The site on this target, an NADPH-dependent oxidoreductase from Sphingomonas, asks for two kinds of chemistry at once. Several acidic side chains sit beside a greasy, proline-rich helix, and a loop next to them offers aromatic rings and exposed backbone polar groups. A binder has to answer the negative charge, cover the greasy surface and satisfy the backbone, all without crowding. Every structure and binding effect described here is computed, not measured. The binder is a nanobody, and both chains are numbered sequentially as shown.

Target sequence: MIRTAIIAGSQRPNAQSGKVAAFIAQAAAARGMAAETISLEHQPLPLWTDDPVALPAQDAAWAPLRATIEAADALVLVTPEWNGMVPPALKNFFLYCTGHELADRPAMIVAVSSGNGGSAPAAELRMSSTRDTQICYTPEQVIVRRVTEVLNGAEPASEDDAYIRFRIDYALAVLGEYALALRAVRASGVRRFDILPYGM

Starting nanobody: QVQLQESGGGLVQPGGSLRLSCIASGRTLSITVMGWFRQVPGKERTFVSGIRLYDDTLYYVNSVKGRFTISRDRAKNTVYLQMNSLKPEDTAVYYCAARDRPEQRTYWGQGTQVTVSS

Predicted structure:
Amino acid sequence: MIRTAIIAGSQRPNAQSGKVAAFIAQAAAARGMAAETISLEHQPLPLWTDDPVALPAQDAAWAPLRATIEAADALVLVTPEWNGMVPPALKNFFLYCTGHELADRPAMIVAVSSGNGGSAPAAELRMSSTRDTQICYTPEQVIVRRVTEVLNGAEPASEDDAYIRFRIDYALAVLGEYALALRAVRASGVRRFDILPYGM
Amino acid sequence: QVQLQESGGGLVQPGGSLRLSCIASGRTLSITVMGWFRQVPGKERTFVSGIRLYDDTLYYVNSVKGRFTISRDRAKNTVYLQMNSLKPEDTAVYYCAARDRPEQRTYWGQGTQVTVSS
Repeated sequence: MIRTAIIAGSQRPNAQSGKVAAFIAQAAAARGMAAETISLEHQPLPLWTDDPVALPAQDAAWAPLRATIEAADALVLVTPEWNGMVPPALKNFFLYCTGHELADRPAMIVAVSSGNGGSAPAAELRMSSTRDTQICYTPEQVIVRRVTEVLNGAEPASEDDAYIRFRIDYALAVLGEYALALRAVRASGVRRFDILPYGM
Repeated sequence: QVQLQESGGGLVQPGGSLRLSCIASGRTLSITVMGWFRQVPGKERTFVSGIRLYDDTLYYVNSVKGRFTISRDRAKNTVYLQMNSLKPEDTAVYYCAARDRPEQRTYWGQGTQVTVSS
């Protein structure tokens, strides 16, 4: 059983990225994956800080999310695009993450746009979230454009809707194969965080 | 793993002074913040004072400002809390805490009792 953690990266109420995360959870379950969703709207993390007064609150907020991610073989990161950027909540989530939770775990990027965007936040995640987490983004990503028009019912309502549903299923199949392969990397003992706690 | 060992607690009269020490051992190079929390029975641990090791930024809860001073000895991986003008409400078990940023983990000592009474 491949355990998959789905991170719904918007802090906004009733975000379309939540709908997309729910669809992905259902599609993952249909492939025999055990899916669990972390919603950054409903499970918010305090803005990360190194001020020691904040440590108990940060630890309390992070602990349940950490437990879910540590148990996962794979991740799906659902990121809307705000002002061309990954949302603040998702950037903040990565400041809590370490190699303990994420190293050598595959992650599928799913970008969400109300229009024709989505490429920018996908590129941003690939550029800036790996150093101290060692997360492994799979090559197959999904960009859900005009999100209000797709993923709304049990059956596709249009050619575009059918296409994006097919792309999601395909990307999940790829993620599953990476999840099996990268178990061996994690089991190898190659990571020496006791000596090299930070990346570059 | 980081191990923390507190010392310096005890019984003191109001207005007196105590100096707490916390020695960190193990993988200490990744520690980014050290500090002190205190706990009265039946209540949650509350923050007292801390020091950010990168730049020695000092933190104090308002109730101890001007009375308590946090410092460290870089060579000994030791953090000190000088507690002056002690009051009965300072009575608590004092815990040293250290933050390991790369593992996002807070380590705690076993605690040292401070009792301020007539």

In the starting model, binder R52 (CDR2) forms a salt bridge with target D50, and binder R99 (CDR3) forms one with target D59. Binder V33 (CDR1), F37 and F47 (both framework) and Y59 (CDR2) cover the target's helix around P52, V53 and P56. The rest of CDR3, from R101 to T106, runs along target residues W48, D59, R66, L95, Y96, H100, P197 and Y198. This design is the first current lead.

The first variant is R52→H + Q104→V. R52 holds the salt bridge with target D50, while Q104, in CDR3, packs against target Y96 and hydrogen-bonds to target R66 through its own backbone. Computed binding goes down sharply, and the lead stays. The model no longer places the binder with confidence, so there are no new contacts to read. Histidine carries positive charge less reliably than arginine and valine cannot replace an amide's polarity, but the pair does not show which loss matters.

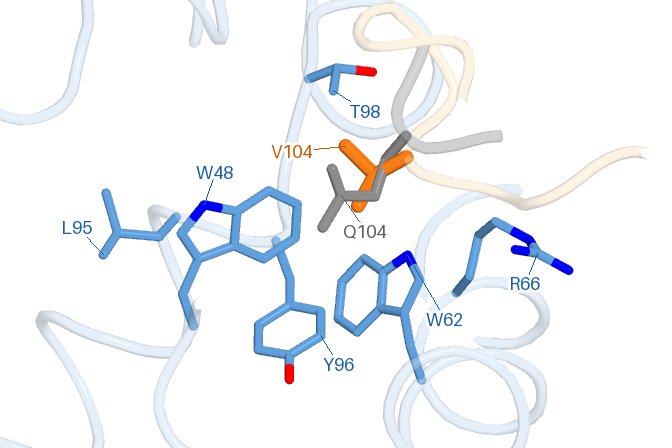
Close-up of Q104→V, with the old side chain in gray, the new one in orange and target residues including W48, R66, L95 and Y96 in blue. The close-ups each come from a single predicted structure, whose polar contacts are dashed; the discussion ignores those that don't recur across predictions.

Next comes G50→V + E103→D. G50, in CDR2, only grazes target P52; E103, in CDR3, packs on target H100 and its backbone hydrogen-bonds to target R66. By the score, this variant is far inferior to the current lead, which is kept. Again no reliable pose emerges. Valine adds bulk where glycine had none, which may be the trouble, though the paired substitution leaves that open.

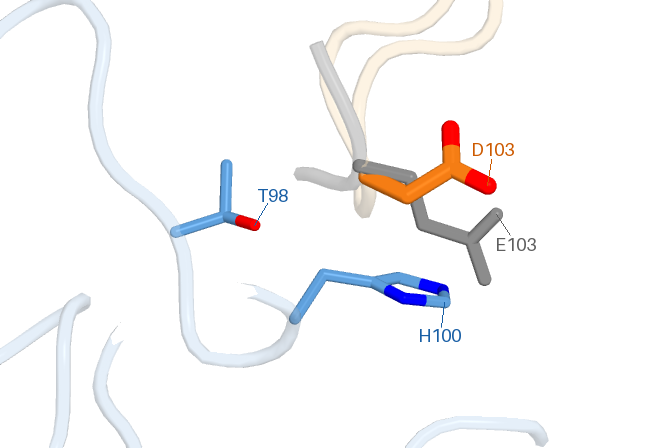
Close-up of E103→D near target residues T98 and H100.

V33→M tests a CDR1 position on its own. V33 packs against target D50 and P52. The variant ranks far worse, so the current lead is unchanged. The interface is not confidently modelled, leaving no contacts to compare; a plausible reason is that methionine's longer side chain does not fit the space valine fills.

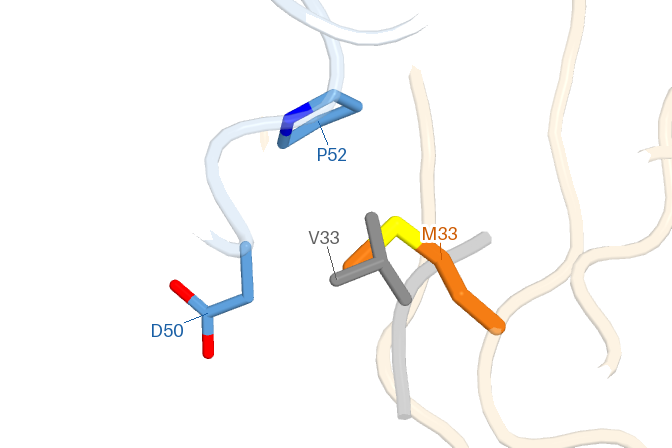
Close-up of V33→M beside target residues D50 and P52.

Q104→E keeps the side chain's length but swaps a neutral amide for a negative charge. The glutamine it replaces packs on target Y96, with its backbone bonded to target R66. Computed binding goes down, and the lead is retained. E104 now hydrogen-bonds to target W48 and packs on W48 and Y96, but the backbone bond to R66 is gone. The likely cost is a charge that none of the new contacts neutralizes.

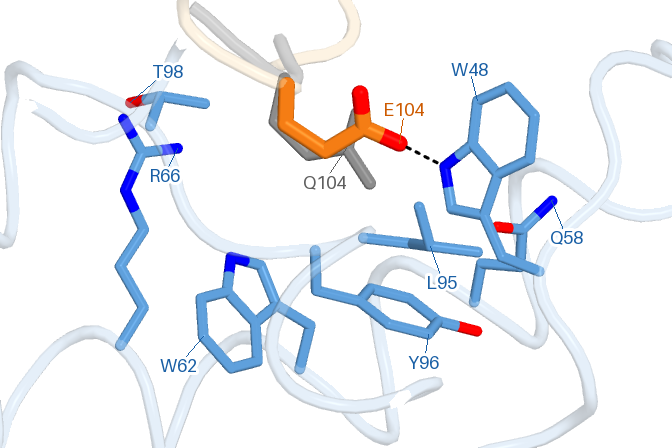
Close-up of Q104→E among target residues W48, R66, L95 and Y96.

Q104→N retains the amide and shortens the side chain by one carbon, starting from the same contacts with target Y96 and R66. This variant is superior by the score and becomes the current lead. N104 hydrogen-bonds to target W48 and T98 and to the backbone of L95 and Y96, still packing on Y96. Elsewhere, binder R99 gains a hydrogen bond to target Q58, while E103 loses its backbone bond to R66. A compact, neutral polar group probably suits this polar stretch.

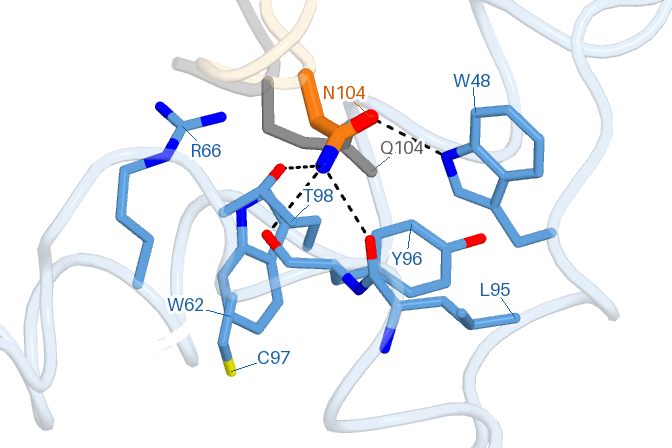
Close-up of Q104→N among target residues W48, L95, Y96 and T98.

R101→I + P102→V changes two CDR3 neighbors. R101 packs on target W48 and its side chain hydrogen-bonds to the backbone of L95; P102 packs on target Y198, and its backbone bonds to T98 and G99. The variant ranks worse and is set aside. I101 still packs on W48, and its backbone reaches T98, while V102 keeps the G99 bond and packs on P197 and Y198. Isoleucine cannot make arginine's side-chain hydrogen bond, a likely part of the loss, but the two effects are not separated here.

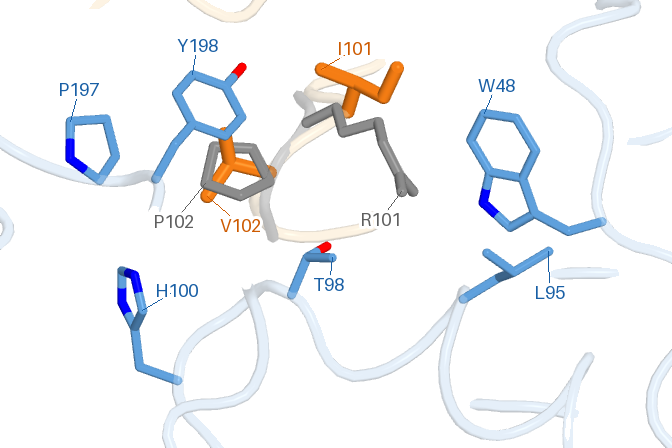
Close-up of R101→I and P102→V among target residues W48, L95, T98, P197 and Y198.

With Y59→R, a CDR2 aromatic that packs on target D51 and P52 gives way to a positive charge. Computed binding is essentially unchanged, so the lead is not replaced. R59 forms a salt bridge with D51 and still packs on P52, but binder R99 loses its salt bridge with D59 and N104 its bond to the L95 backbone. The new charge pairing is probably offset by losses elsewhere.

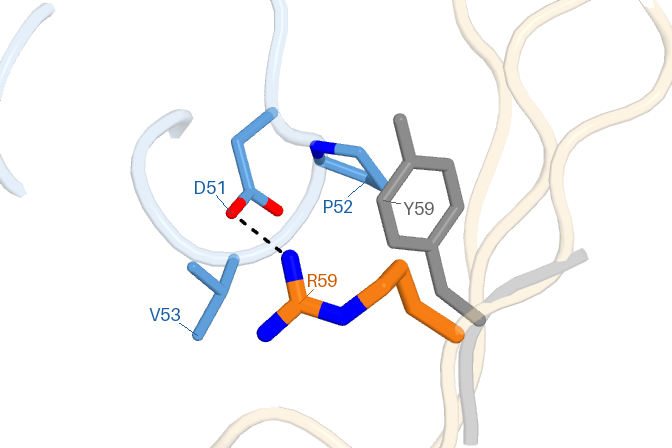
Close-up of Y59→R facing target residues D51, P52 and V53.

N104→R puts a long, charged side chain where the asparagine hydrogen-bonds to target W48, T98 and the backbone of L95 and Y96. The variant is far inferior by the score, and the current lead stands. No dependable pose is left to inspect. Arginine is much larger than asparagine and brings a positive charge near target R66, so crowding, repulsion or both may be responsible.

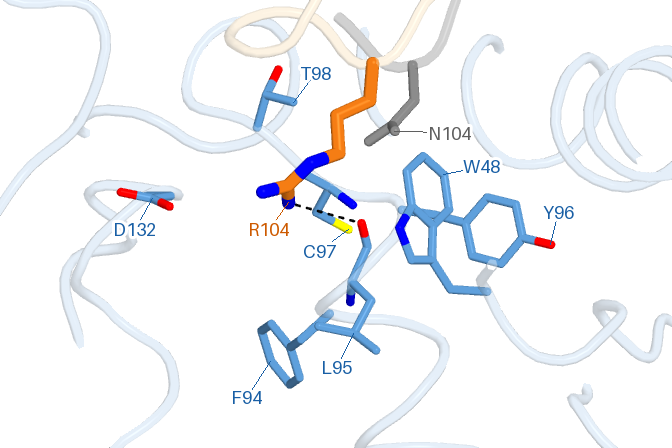
Close-up of N104→R among target residues W48, L95, Y96 and T98.

P102→R replaces the proline that packs on target Y198 and whose backbone bonds to T98 and G99. It ranks about level with the current lead and is not carried forward. R102 keeps the backbone bond to T98 and packs on G99, F193 and P197, without finding an acidic partner. That may be why the added charge brings no predicted gain.

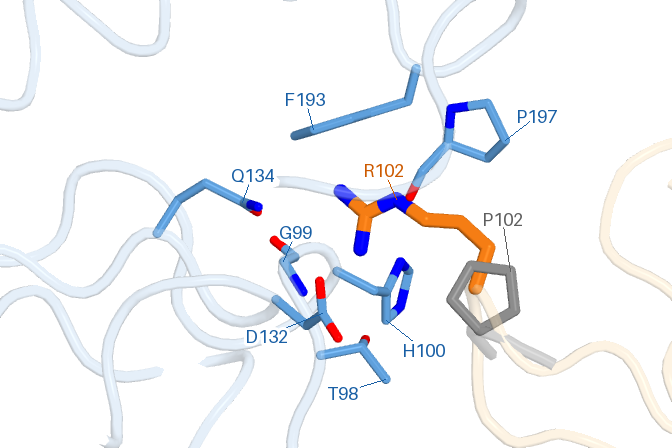
Close-up of P102→R near target residues T98, G99, F193 and P197.

P102→A + E103→D trims two adjacent side chains. P102 has the contacts just described, and E103 now makes only slight contact with the target, around R66 and H100. Computed binding goes up, and this variant is the new current lead. A102 keeps its backbone bond to T98 and packs on P197; D103 packs on H100. Binder R105 gains a salt bridge with target E70, and R101 now also packs on Y198, although N104 loses its bonds to T98 and the L95 backbone. Smaller side chains may let the loop settle better, but the credit belongs to the pair.

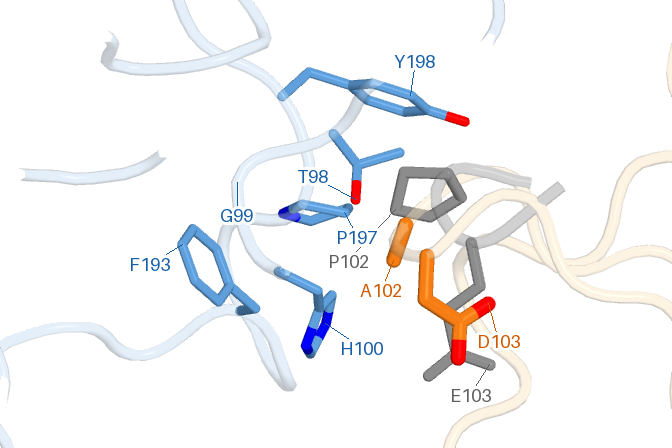
Close-up of P102→A and E103→D near target residues T98, H100, P197 and Y198.

R101→I returns as a single substitution. R101 packs on target W48 and Y198 and hydrogen-bonds to the backbone of L95. The variant is inferior by the score, and the lead remains. I101 packs only on Y198, and binder R99 loses its hydrogen bond to Q58. Isoleucine offers a greasy surface but no polar group for the backbone, which probably explains the drop.

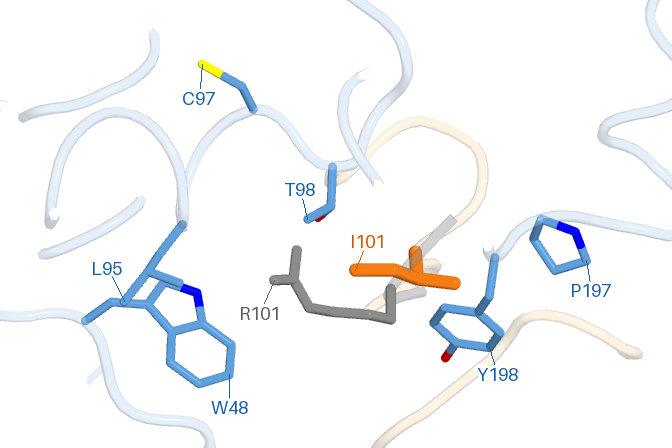
Close-up of R101→I among target residues W48, L95, P197 and Y198.

R52→K exchanges one positive side chain for another at the salt bridge with target D50. The result is a tie in computed binding, and the current lead is kept. K52 retains the salt bridge and packs on D50. Preserving the charge probably preserves most of what this position contributes.

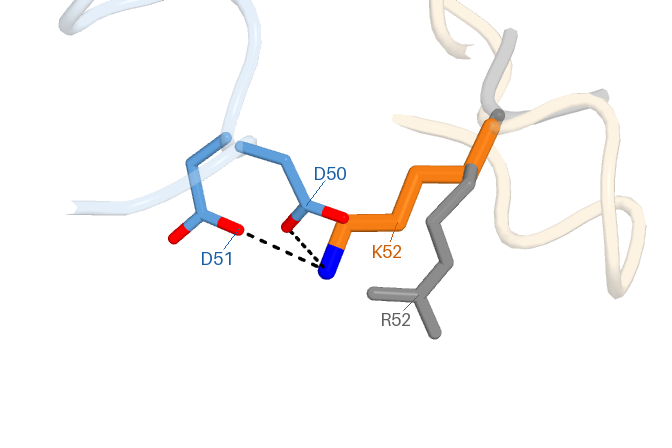
Close-up of R52→K facing target residues D50 and D51.

T32→I makes a CDR1 residue greasier; the threonine only brushes target Y198. The variant ranks better than the current lead and takes its place. I32 packs on target W48. A larger nonpolar side chain beside an aromatic ring is a reasonable source of the predicted gain.

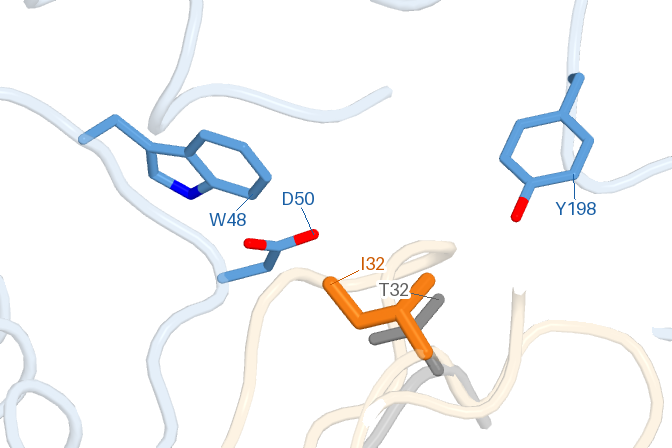
Close-up of T32→I near target residues W48, D50 and Y198.

V33→L adds a single carbon to the CDR1 valine, which packs on target P52 and L55. Computed binding falls steeply, and the lead is unchanged. Yet L33 packs on D50, P52 and L55, and the only listed loss is binder Y59's packing on D51. The contacts do not account for so large a drop; a tight fit that dislikes extra bulk is one possibility.

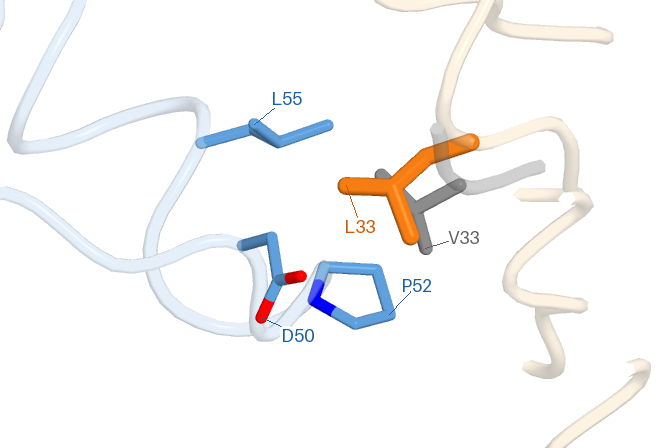
Close-up of V33→L against target residues D50, P52 and L55.

S30→R places a positive charge in CDR1, where the serine packs on target Y198. By the score it is neither superior nor inferior, so the substitution is not adopted. R30 still packs on Y198, and binder R27 gains packing on D194. The new charge has no salt-bridge partner, which fits the flat result.

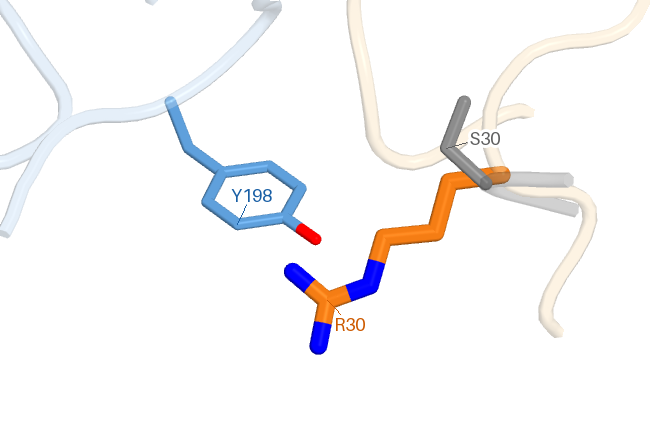
Close-up of S30→R beside target residue Y198.

The overall best is therefore the T32→I variant, which carries T32→I, P102→A, E103→D and Q104→N and ranks far better than the starting design. Its interface is confidently modelled, but whether it really binds is unknown.

Final nanobody: QVQLQESGGGLVQPGGSLRLSCIASGRTLSIIVMGWFRQVPGKERTFVSGIRLYDDTLYYVNSVKGRFTISRDRAKNTVYLQMNSLKPEDTAVYYCAARDRADNRTYWGQGTQVTVSS

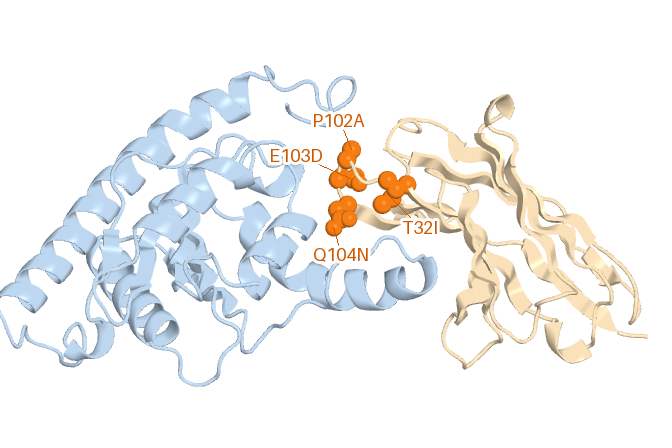
The whole final complex, with the target in pale blue, the binder in pale orange and the side chains that differ from the start as orange spheres.

For this target, the predictions favor positive charge at binder position 52, facing D50: arginine and lysine rank alike. Position 33 wants valine's size against P52 and L55, since both larger greasy residues rank far worse. Position 32 favors a nonpolar side chain that can cover W48. Position 101 favors arginine, which combines packing with a hydrogen bond to the L95 backbone. Position 104 favors a short, neutral amide; both charged replacements lose ground, and valine does so only in a pair. Alanine at 102 and aspartate at 103 are supported together, not separately, and arginine at 102 adds nothing. Positions 30 and 59 tolerate arginine without predicted benefit. Bulk at position 50 is a suspect, not a proven fault, because it was tried only alongside E103→D. R99 and R105, which pair with D59 and E70 in the final model, were never varied; keeping them is prudent, but their importance is untested.